# Fitting a minibinder to an SseB N-terminal domain-containing protein

The surface this binder covers is a patchwork of helices, loops and a short strand, with exposed nonpolar side chains set among polar ones. It belongs to an SseB protein N-terminal domain-containing protein from Bacillaceae. The 89-residue minibinder meets it mainly with a sheet and its second helix.

Target sequence, possibly one domain of the protein: MSTPFNTLEKALIDAMSSNEKVAGFYDVLKDSSVWLVQKQGLQKNSPFSLDHVHIMEKKQKKLLPVFSSEFPIRKMFQKNTAVQVPFRELLQMLDDQTGIILNPDTPLSKLLIPQELGMMKSGQNYFK

Starting binder: MIKVYADNEKGTAKVIYKGKEFILNPDEELVIVIKEKLSEKEVKEVEKELKKLPKSFYYNFIFLGENLYHLSIGPATTKESLEEFYGNI

This is the structural model for those sequences.
Amino acid sequence: MSTPFNTLEKALIDAMSSNEKVAGFYDVLKDSSVWLVQKQGLQKNSPFSLDHVHIMEKKQKKLLPVFSSEFPIRKMFQKNTAVQVPFRELLQMLDDQTGIILNPDTPLSKLLIPQELGMMKSGQNYFK
Amino acid sequence: MIKVYADNEKGTAKVIYKGKEFILNPDEELVIVIKEKLSEKEVKEVEKELKKLPKSFYYNFIFLGENLYHLSIGPATTKESLEEFYGNI
């Protein structure tokens, strides 16, 4: 195996391979720093395609693109400015209508809906 | 009530929730917020069908508390796709 994935990416791979690992992924994510593609930071509209995503929410969904490492940003956006932010701080900045699309257009893409983000904010044990 | 059906011959997944039917092809994702109380039997039935899904899919089925569940089904990540994007491994 080539370049090792970081702690967050390892937890993400585990969660995408086993439903039992999702709680661990949320715990890791909450204590991680993540990357944004900076020009305007927390834009309301996602620049990526959602053609293959079915969402039951009736409101128009807003998704913030977030990356688990700088590598996909450098690969996909060449010469872009990447900004790292602690995930807990990012959660406090998002309104309750905005979801996160983690690693869009990569093999590690994962949608985090506003309800998941809300539960992570609450700190409740929601897995049992 | 939510129902999941695997179709391994077509490589598709079908989900029925509140009378609405979603049929997923291998490159599609479904994200559903289930806002109802599911019995232990219903949860086990959903998990059983999710485990039968074509290997082209991954899934997460998560209890979020207070009669709230998250179900996601989407394209599975493969070693080949990771190598293609992240480089030689």

All structures and binding effects described here are computed, and however reasonable they seem, none has been measured. Each trial mutates the template, the highest-ranked binder up to that point, and mutations carry forward only when the variant outranks it.

## Trial 1: D27Q+F85V

Binder F85, on the second helix, nestles among target F71, P72, K75, M76, T106 and P107, while loop residue D27 makes no lasting contact. What does D27Q+F85V do? It ranks far worse, and the binder cannot be placed reliably. Valine probably leaves the ring's space unfilled, though neither mutation is tested alone.

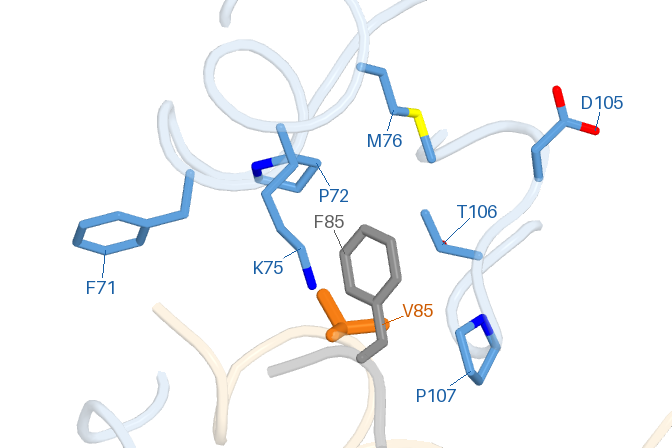
F85V, with the old side chain in gray, the new in orange, and target residues including F71, M76 and P107 in blue. These views use one predicted model apiece and draw its polar contacts as dashes; the text follows the consensus of the predictions, so the two can differ.

## Trial 2: V33H

What if binder V33, a strand residue resting against target Q115, becomes histidine? The mutation is predicted to be strongly deleterious, leaving no dependable binding mode. A larger, more polar ring may fit poorly here, and histidine also favors strands less than valine does.

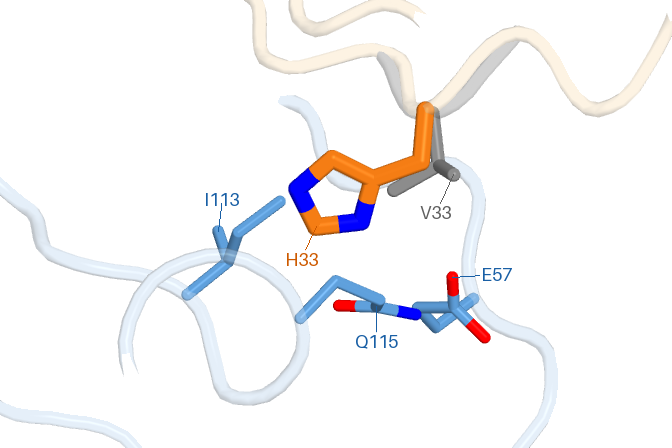
V33H overlaid on the template's pose, near target E57, I113 and Q115.

## Trial 3: N60A+L82K

In the binder's sheet, N60 touches target V22 and hydrogen-bonds to target K110 and the A15 backbone. On its helix, L82 lies against target P107 and L108. How does N60A+L82K fare? It underperforms badly in silico, and its placement becomes uncertain. Lost side-chain hydrogen bonds, a charge on a nonpolar patch, or both could be responsible.

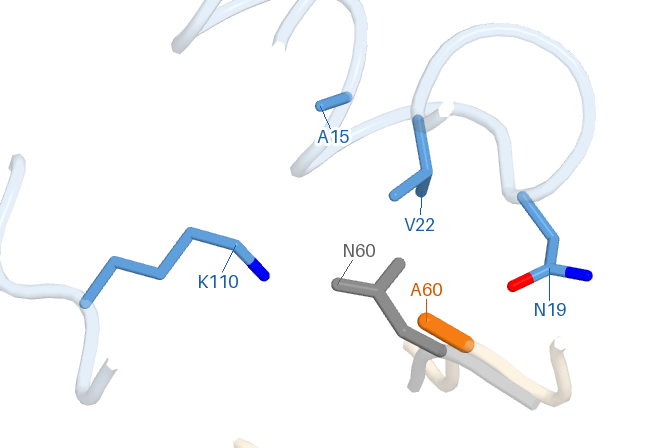
N60A overlaid on the template's pose, near target A15, N19, V22 and K110.

## Trial 4: F63R

Binder F63, on a strand, only grazes target F127 and K128. How does arginine compare? F63R ranks far better and becomes the template. The arginine lies against target Y126, which suggests that a long, flexible side chain with a water-friendly tip suits this edge better than a rigid ring.

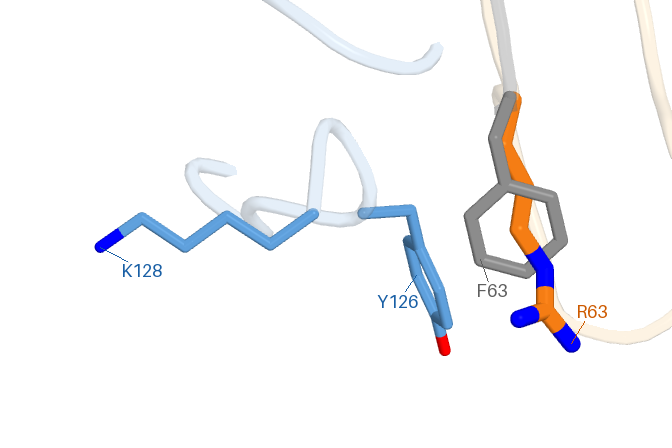
F63R beside target Y126 and K128.

## Trial 5: L64Y+F85I

The binder's strand residue L64 meets target Q115, E116 and M119, and its F85 fills the hollow between target F71 and P107. Is L64Y+F85I expected to help or hurt? It is expected to hurt greatly, and no clear arrangement emerges. Tyrosine may crowd the target helix, or isoleucine may underfill the hollow.

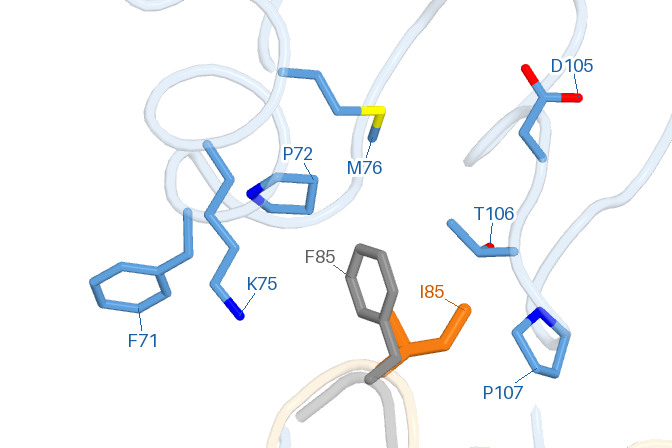
F85I among target F71, P72, K75, M76 and P107.

## Trial 6: T77P+I89Q

Binder T77 touches target P107 and hydrogen-bonds to its backbone, while the binder's terminal I89 has no regular partner. What comes of T77P+I89Q at these loop positions? The pair is predicted to be beneficial and joins the template. Proline gives up the hydrogen bond but contacts target M16 and L108. Glutamine meets target T3 and F71, bonding to T3 through its own backbone, and binder Y86 gains target P72. Better packing at either end of the binder's helix could explain the gain.

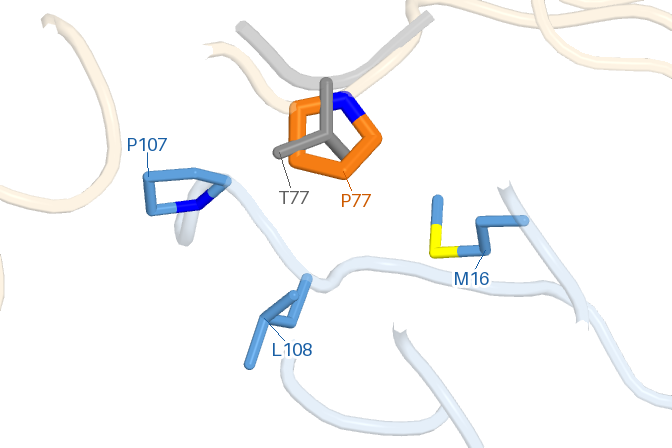
T77P beside target M16, P107 and L108.

## Trial 7: L64F+Q89M

With binder L64 against target Q115, E116 and M119, and binder Q89 against target T3 and F71, where does L64F+Q89M rank? It ranks far worse. Phenylalanine touches target E116, Y126 and F127, methionine finds no stable partner, and the binder shifts, its P77 leaving target L108 and its L82 leaving target P107. The ring may lever the sheet aside, though the lost glutamine contacts could also matter.

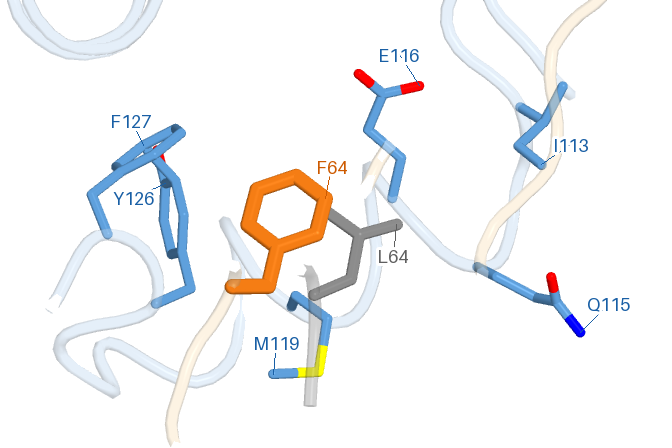
L64F near target Q115, E116, M119, Y126 and F127.

## Trial 8: Y58I+G65L

Along one binder strand, Y58 covers target M16 and G65 just brushes target Y126. What is the effect of Y58I+G65L? It is computed to be highly unfavorable, with no trustworthy model of the complex. Isoleucine may cover the methionine poorly, or leucine may not fit where there was no side chain.

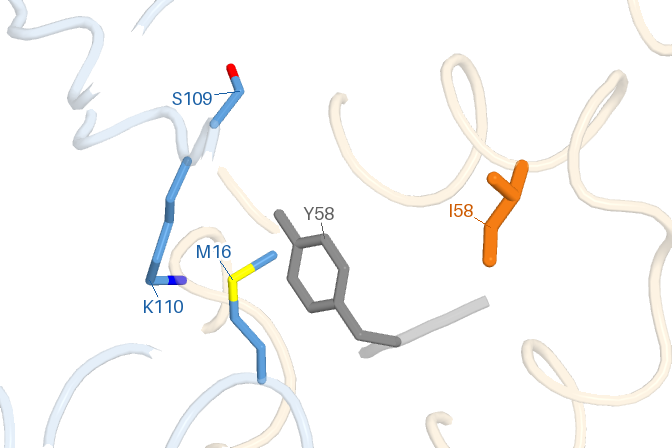
Y58I overlaid on the template's pose, near target M16, S109 and K110.

## Trial 9: E83L

Binder E83 sits on the second helix without any persistent target contact. Does E83L matter? It underperforms in silico. Leucine makes no lasting contact either, yet the binder moves: its F85 trades target F71 for F5 and L108, and its L82 trades target P107 for I13. An exposed position may simply prefer a polar residue.

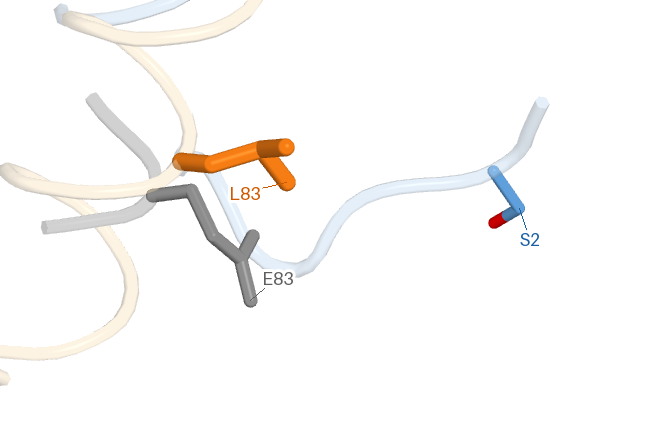
E83L near target S2.

## Trial 10: E28Q+V31N

The binder's loop residue E28 has no steady partner, and its strand residue V31 touches target L111. How does E28Q+V31N compare? It outperforms the template in silico and replaces it. Glutamine stays free and asparagine still touches target L111. Nearby, binder E29 gains a hydrogen bond to target S109, binder L64 reaches target I113, and binder V33 leaves target Q115. The mutated residues' own contacts do not explain the gain.

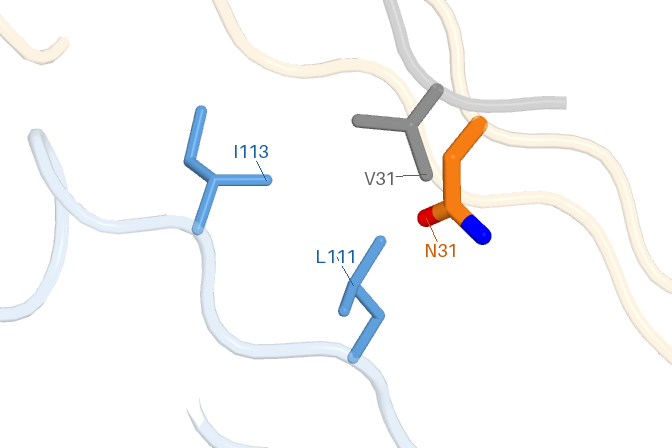
V31N beside target L111 and I113.

## Trial 11: I62M

What happens when binder I62, pointing from the sheet toward target V22, Y26 and F127, becomes methionine? The mutation is predicted to be neutral, so the template stands. Methionine loses target Y26 but keeps V22 and F127, apparently enough nonpolar coverage for this patch.

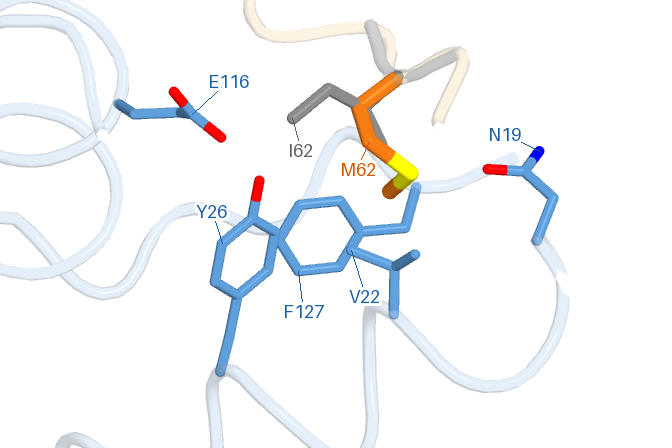
I62M among target V22, Y26 and F127.

## Trial 12: Y58N

Binder Y58 lays its ring against target M16. How does asparagine do in its place? Y58N ranks worse. Asparagine still touches target M16 and adds a hydrogen bond to its backbone, while binder E29 loses its bond to target S109. The new bond probably does not repay the loss of a broad aromatic face against methionine.

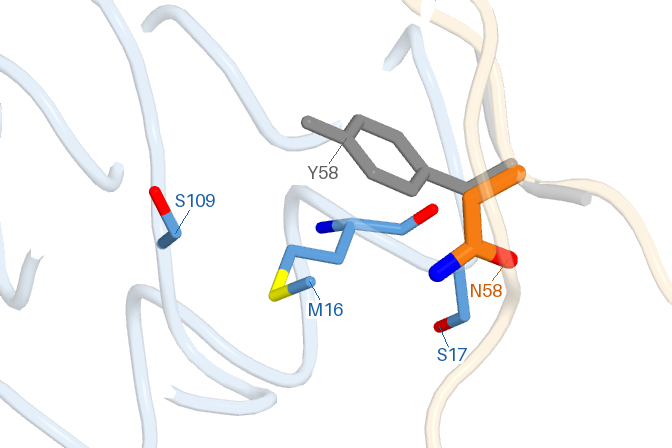
Y58N near target M16, S17 and S109.

## Trial 13: L68S+Y86M

In the binder's sheet, L68 touches target Q115. On its helix, Y86 contacts target F5, F71, P72 and L108, and bonds through its backbone to target T3. What follows from L68S+Y86M? The pair is predicted to be strongly deleterious, and the binder's position is left unresolved. Both side chains shrink, so lost packing at either site is a plausible cause.

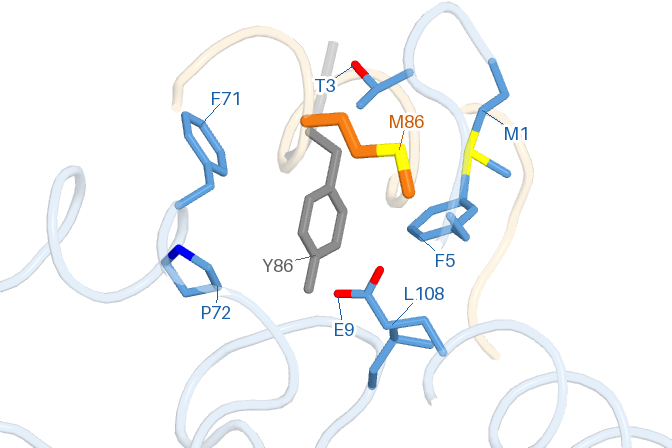
Y86M overlaid on the template's pose, near target T3, F5, F71, P72 and L108.

## Trial 14: E29D+E83D

The binder's loop residue E29 hydrogen-bonds to target S109, and its E83 skims target M1 and S2. What does shortening both to aspartate do? The variant ranks about level and is not kept. Binder D29 scarcely reaches target S109, whereas binder D83 bonds to target S2. These changes may offset each other, or neither bond may count for much.

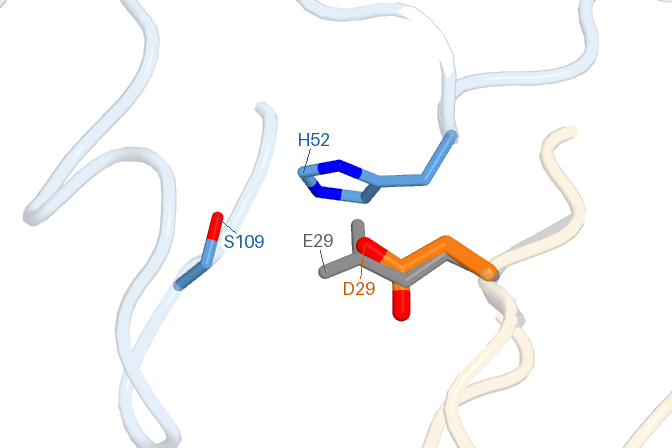
E29D near target H52 and S109.

## Trial 15: L64V

Binder L64 now contacts target I113, Q115, E116 and M119. Is valine better, worse or the same? L64V is predicted to be neutral, and leucine stays. Valine retains only target E116 and M119, suggesting that a compact aliphatic side chain is sufficient here.

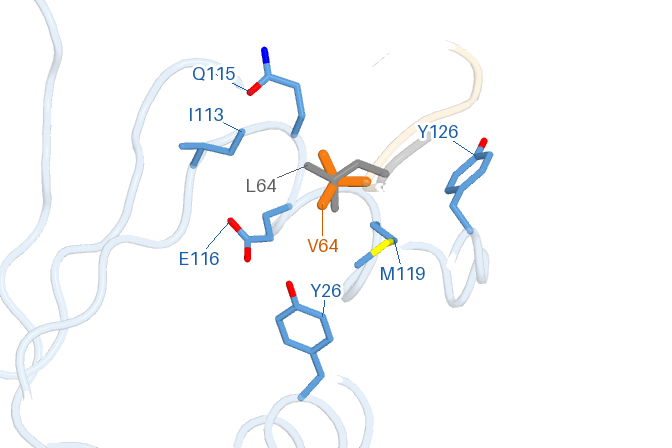
L64V near target I113, Q115, E116 and M119.

## Trial 16: Y59M+L82Y

The binder's strand residue Y59 leans on target N19, while its L82 meets target F5, P107 and L108. How does Y59M+L82Y turn out? It is computed to be unfavorable. Methionine only grazes target M16 and N19, and the new tyrosine keeps just target F5. Weaker coverage of target N19 or an awkwardly large, polar ring on the helix could account for this.

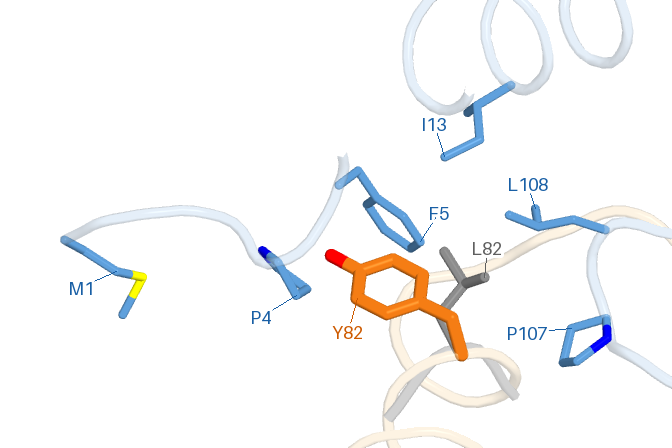
L82Y near target F5, I13, P107 and L108.

## Trial 17: N31W+Y86N

Binder N31 touches target L111, and binder Y86 sits among target F5, F71, P72 and L108. What about N31W+Y86N? This pair is expected to hurt severely. Tryptophan still touches only target L111. Asparagine contacts target T3 and F5 and bonds to the T3 backbone, but loses target F71, P72 and L108. Uncovering that nonpolar cluster is a likely cost, although tryptophan's bulk may contribute.

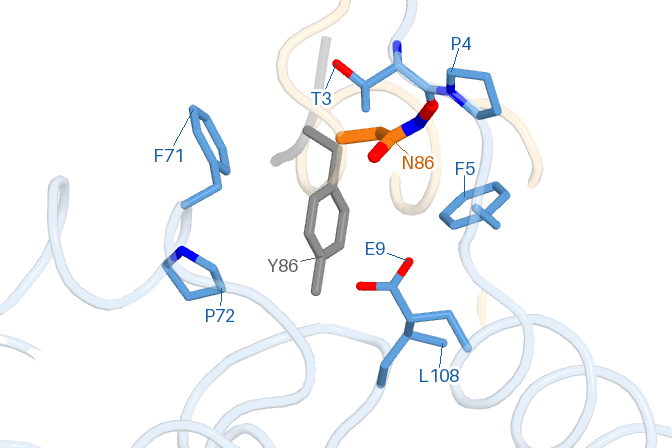
Y86N near target T3, F5, F71, P72 and L108.

## Trial 18: L64F+L82F

What if two binder leucines become phenylalanine, L64 facing target I113, Q115, E116 and M119, and L82 facing target F5, P107 and L108? The variant ranks far worse. Binder F64 exchanges target I113 and Q115 for Y26 and F127, while binder F82 keeps its neighbors and adds target I13. Contacts alone do not explain the drop, but crowding at binder position 64 would fit the other aromatic variants there.

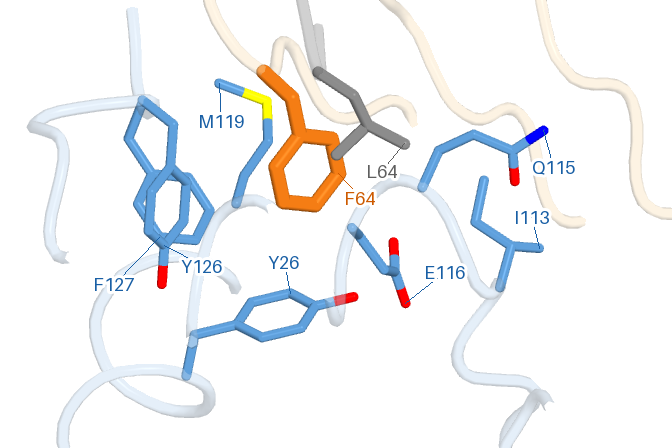
L64F near target Y26, I113, E116, M119 and F127.

## Trial 19: E40Y+L82V

Binder E40, on the first helix, has no consistent target contact, while binder L82 meets target F5, P107 and L108. Where does E40Y+L82V land? It ranks about the same and is not adopted. Tyrosine finds no partner and valine keeps only target F5, so contact from this position to target P107 and L108 appears dispensable.

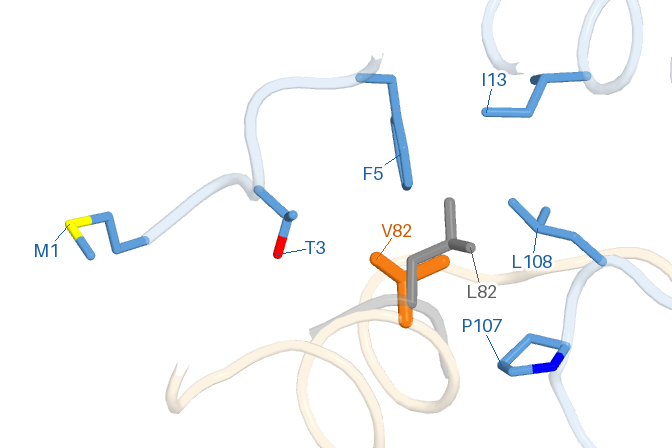
L82V near target F5, P107 and L108.

## The top-ranked design: E28Q+V31N+F63R+T77P+I89Q

The template from trial 10 is the best of the series. It ranks far better than the starting binder, and its interface is predicted with confidence.

Final binder: MIKVYADNEKGTAKVIYKGKEFILNPDQELNIVIKEKLSEKEVKEVEKELKKLPKSFYYNFIRLGENLYHLSIGPAPTKESLEEFYGNQ

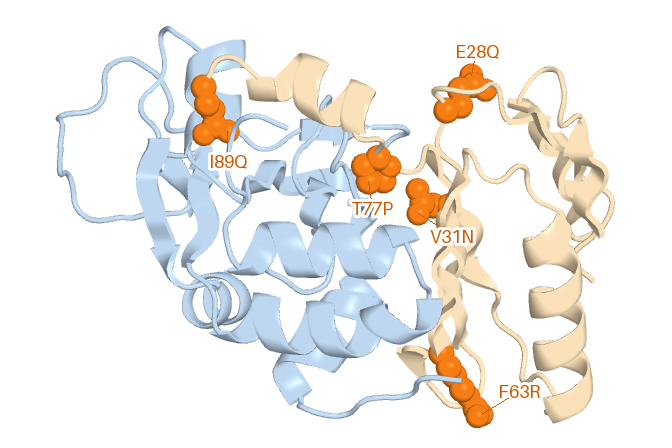
The final complex, with the target in pale blue, the binder in pale orange and the side chains that differ from the start as orange spheres.

## What this target wants from a binder

On the binder's helix, the predictions favor aromatic F85 and Y86 against the nonpolar surface around target F5, F71, P72, P107 and L108. Every variant that shrinks either ranks far worse, though always alongside another mutation. Binder position 82 accepts leucine or valine, and position 83 fares better with an acidic residue than with leucine. Flanking the helix, binder P77 and Q89 are favored as a pair.

On the binder's sheet, the predictions favor tyrosine at 58 over target M16, isoleucine or methionine at 62 against target V22 and F127, and leucine or valine at 64 beside target M119. Arginine at 63, against target Y126, gives the clearest predicted gain from a single mutation. Binder Q28 and N31 are favored together. Binder Y59, the hydrogen-bonding N60, G65 and L68 seem worth keeping, although none is tested alone.

The predictions argue against histidine at binder position 33 and asparagine at 58. Less directly, through paired mutations, they also disfavor aromatic rings at 64 and lysine or rings at 82. An added contact or hydrogen bond does not by itself improve predicted binding, which seems to depend more on matching each side chain's size and polarity to its patch of the target.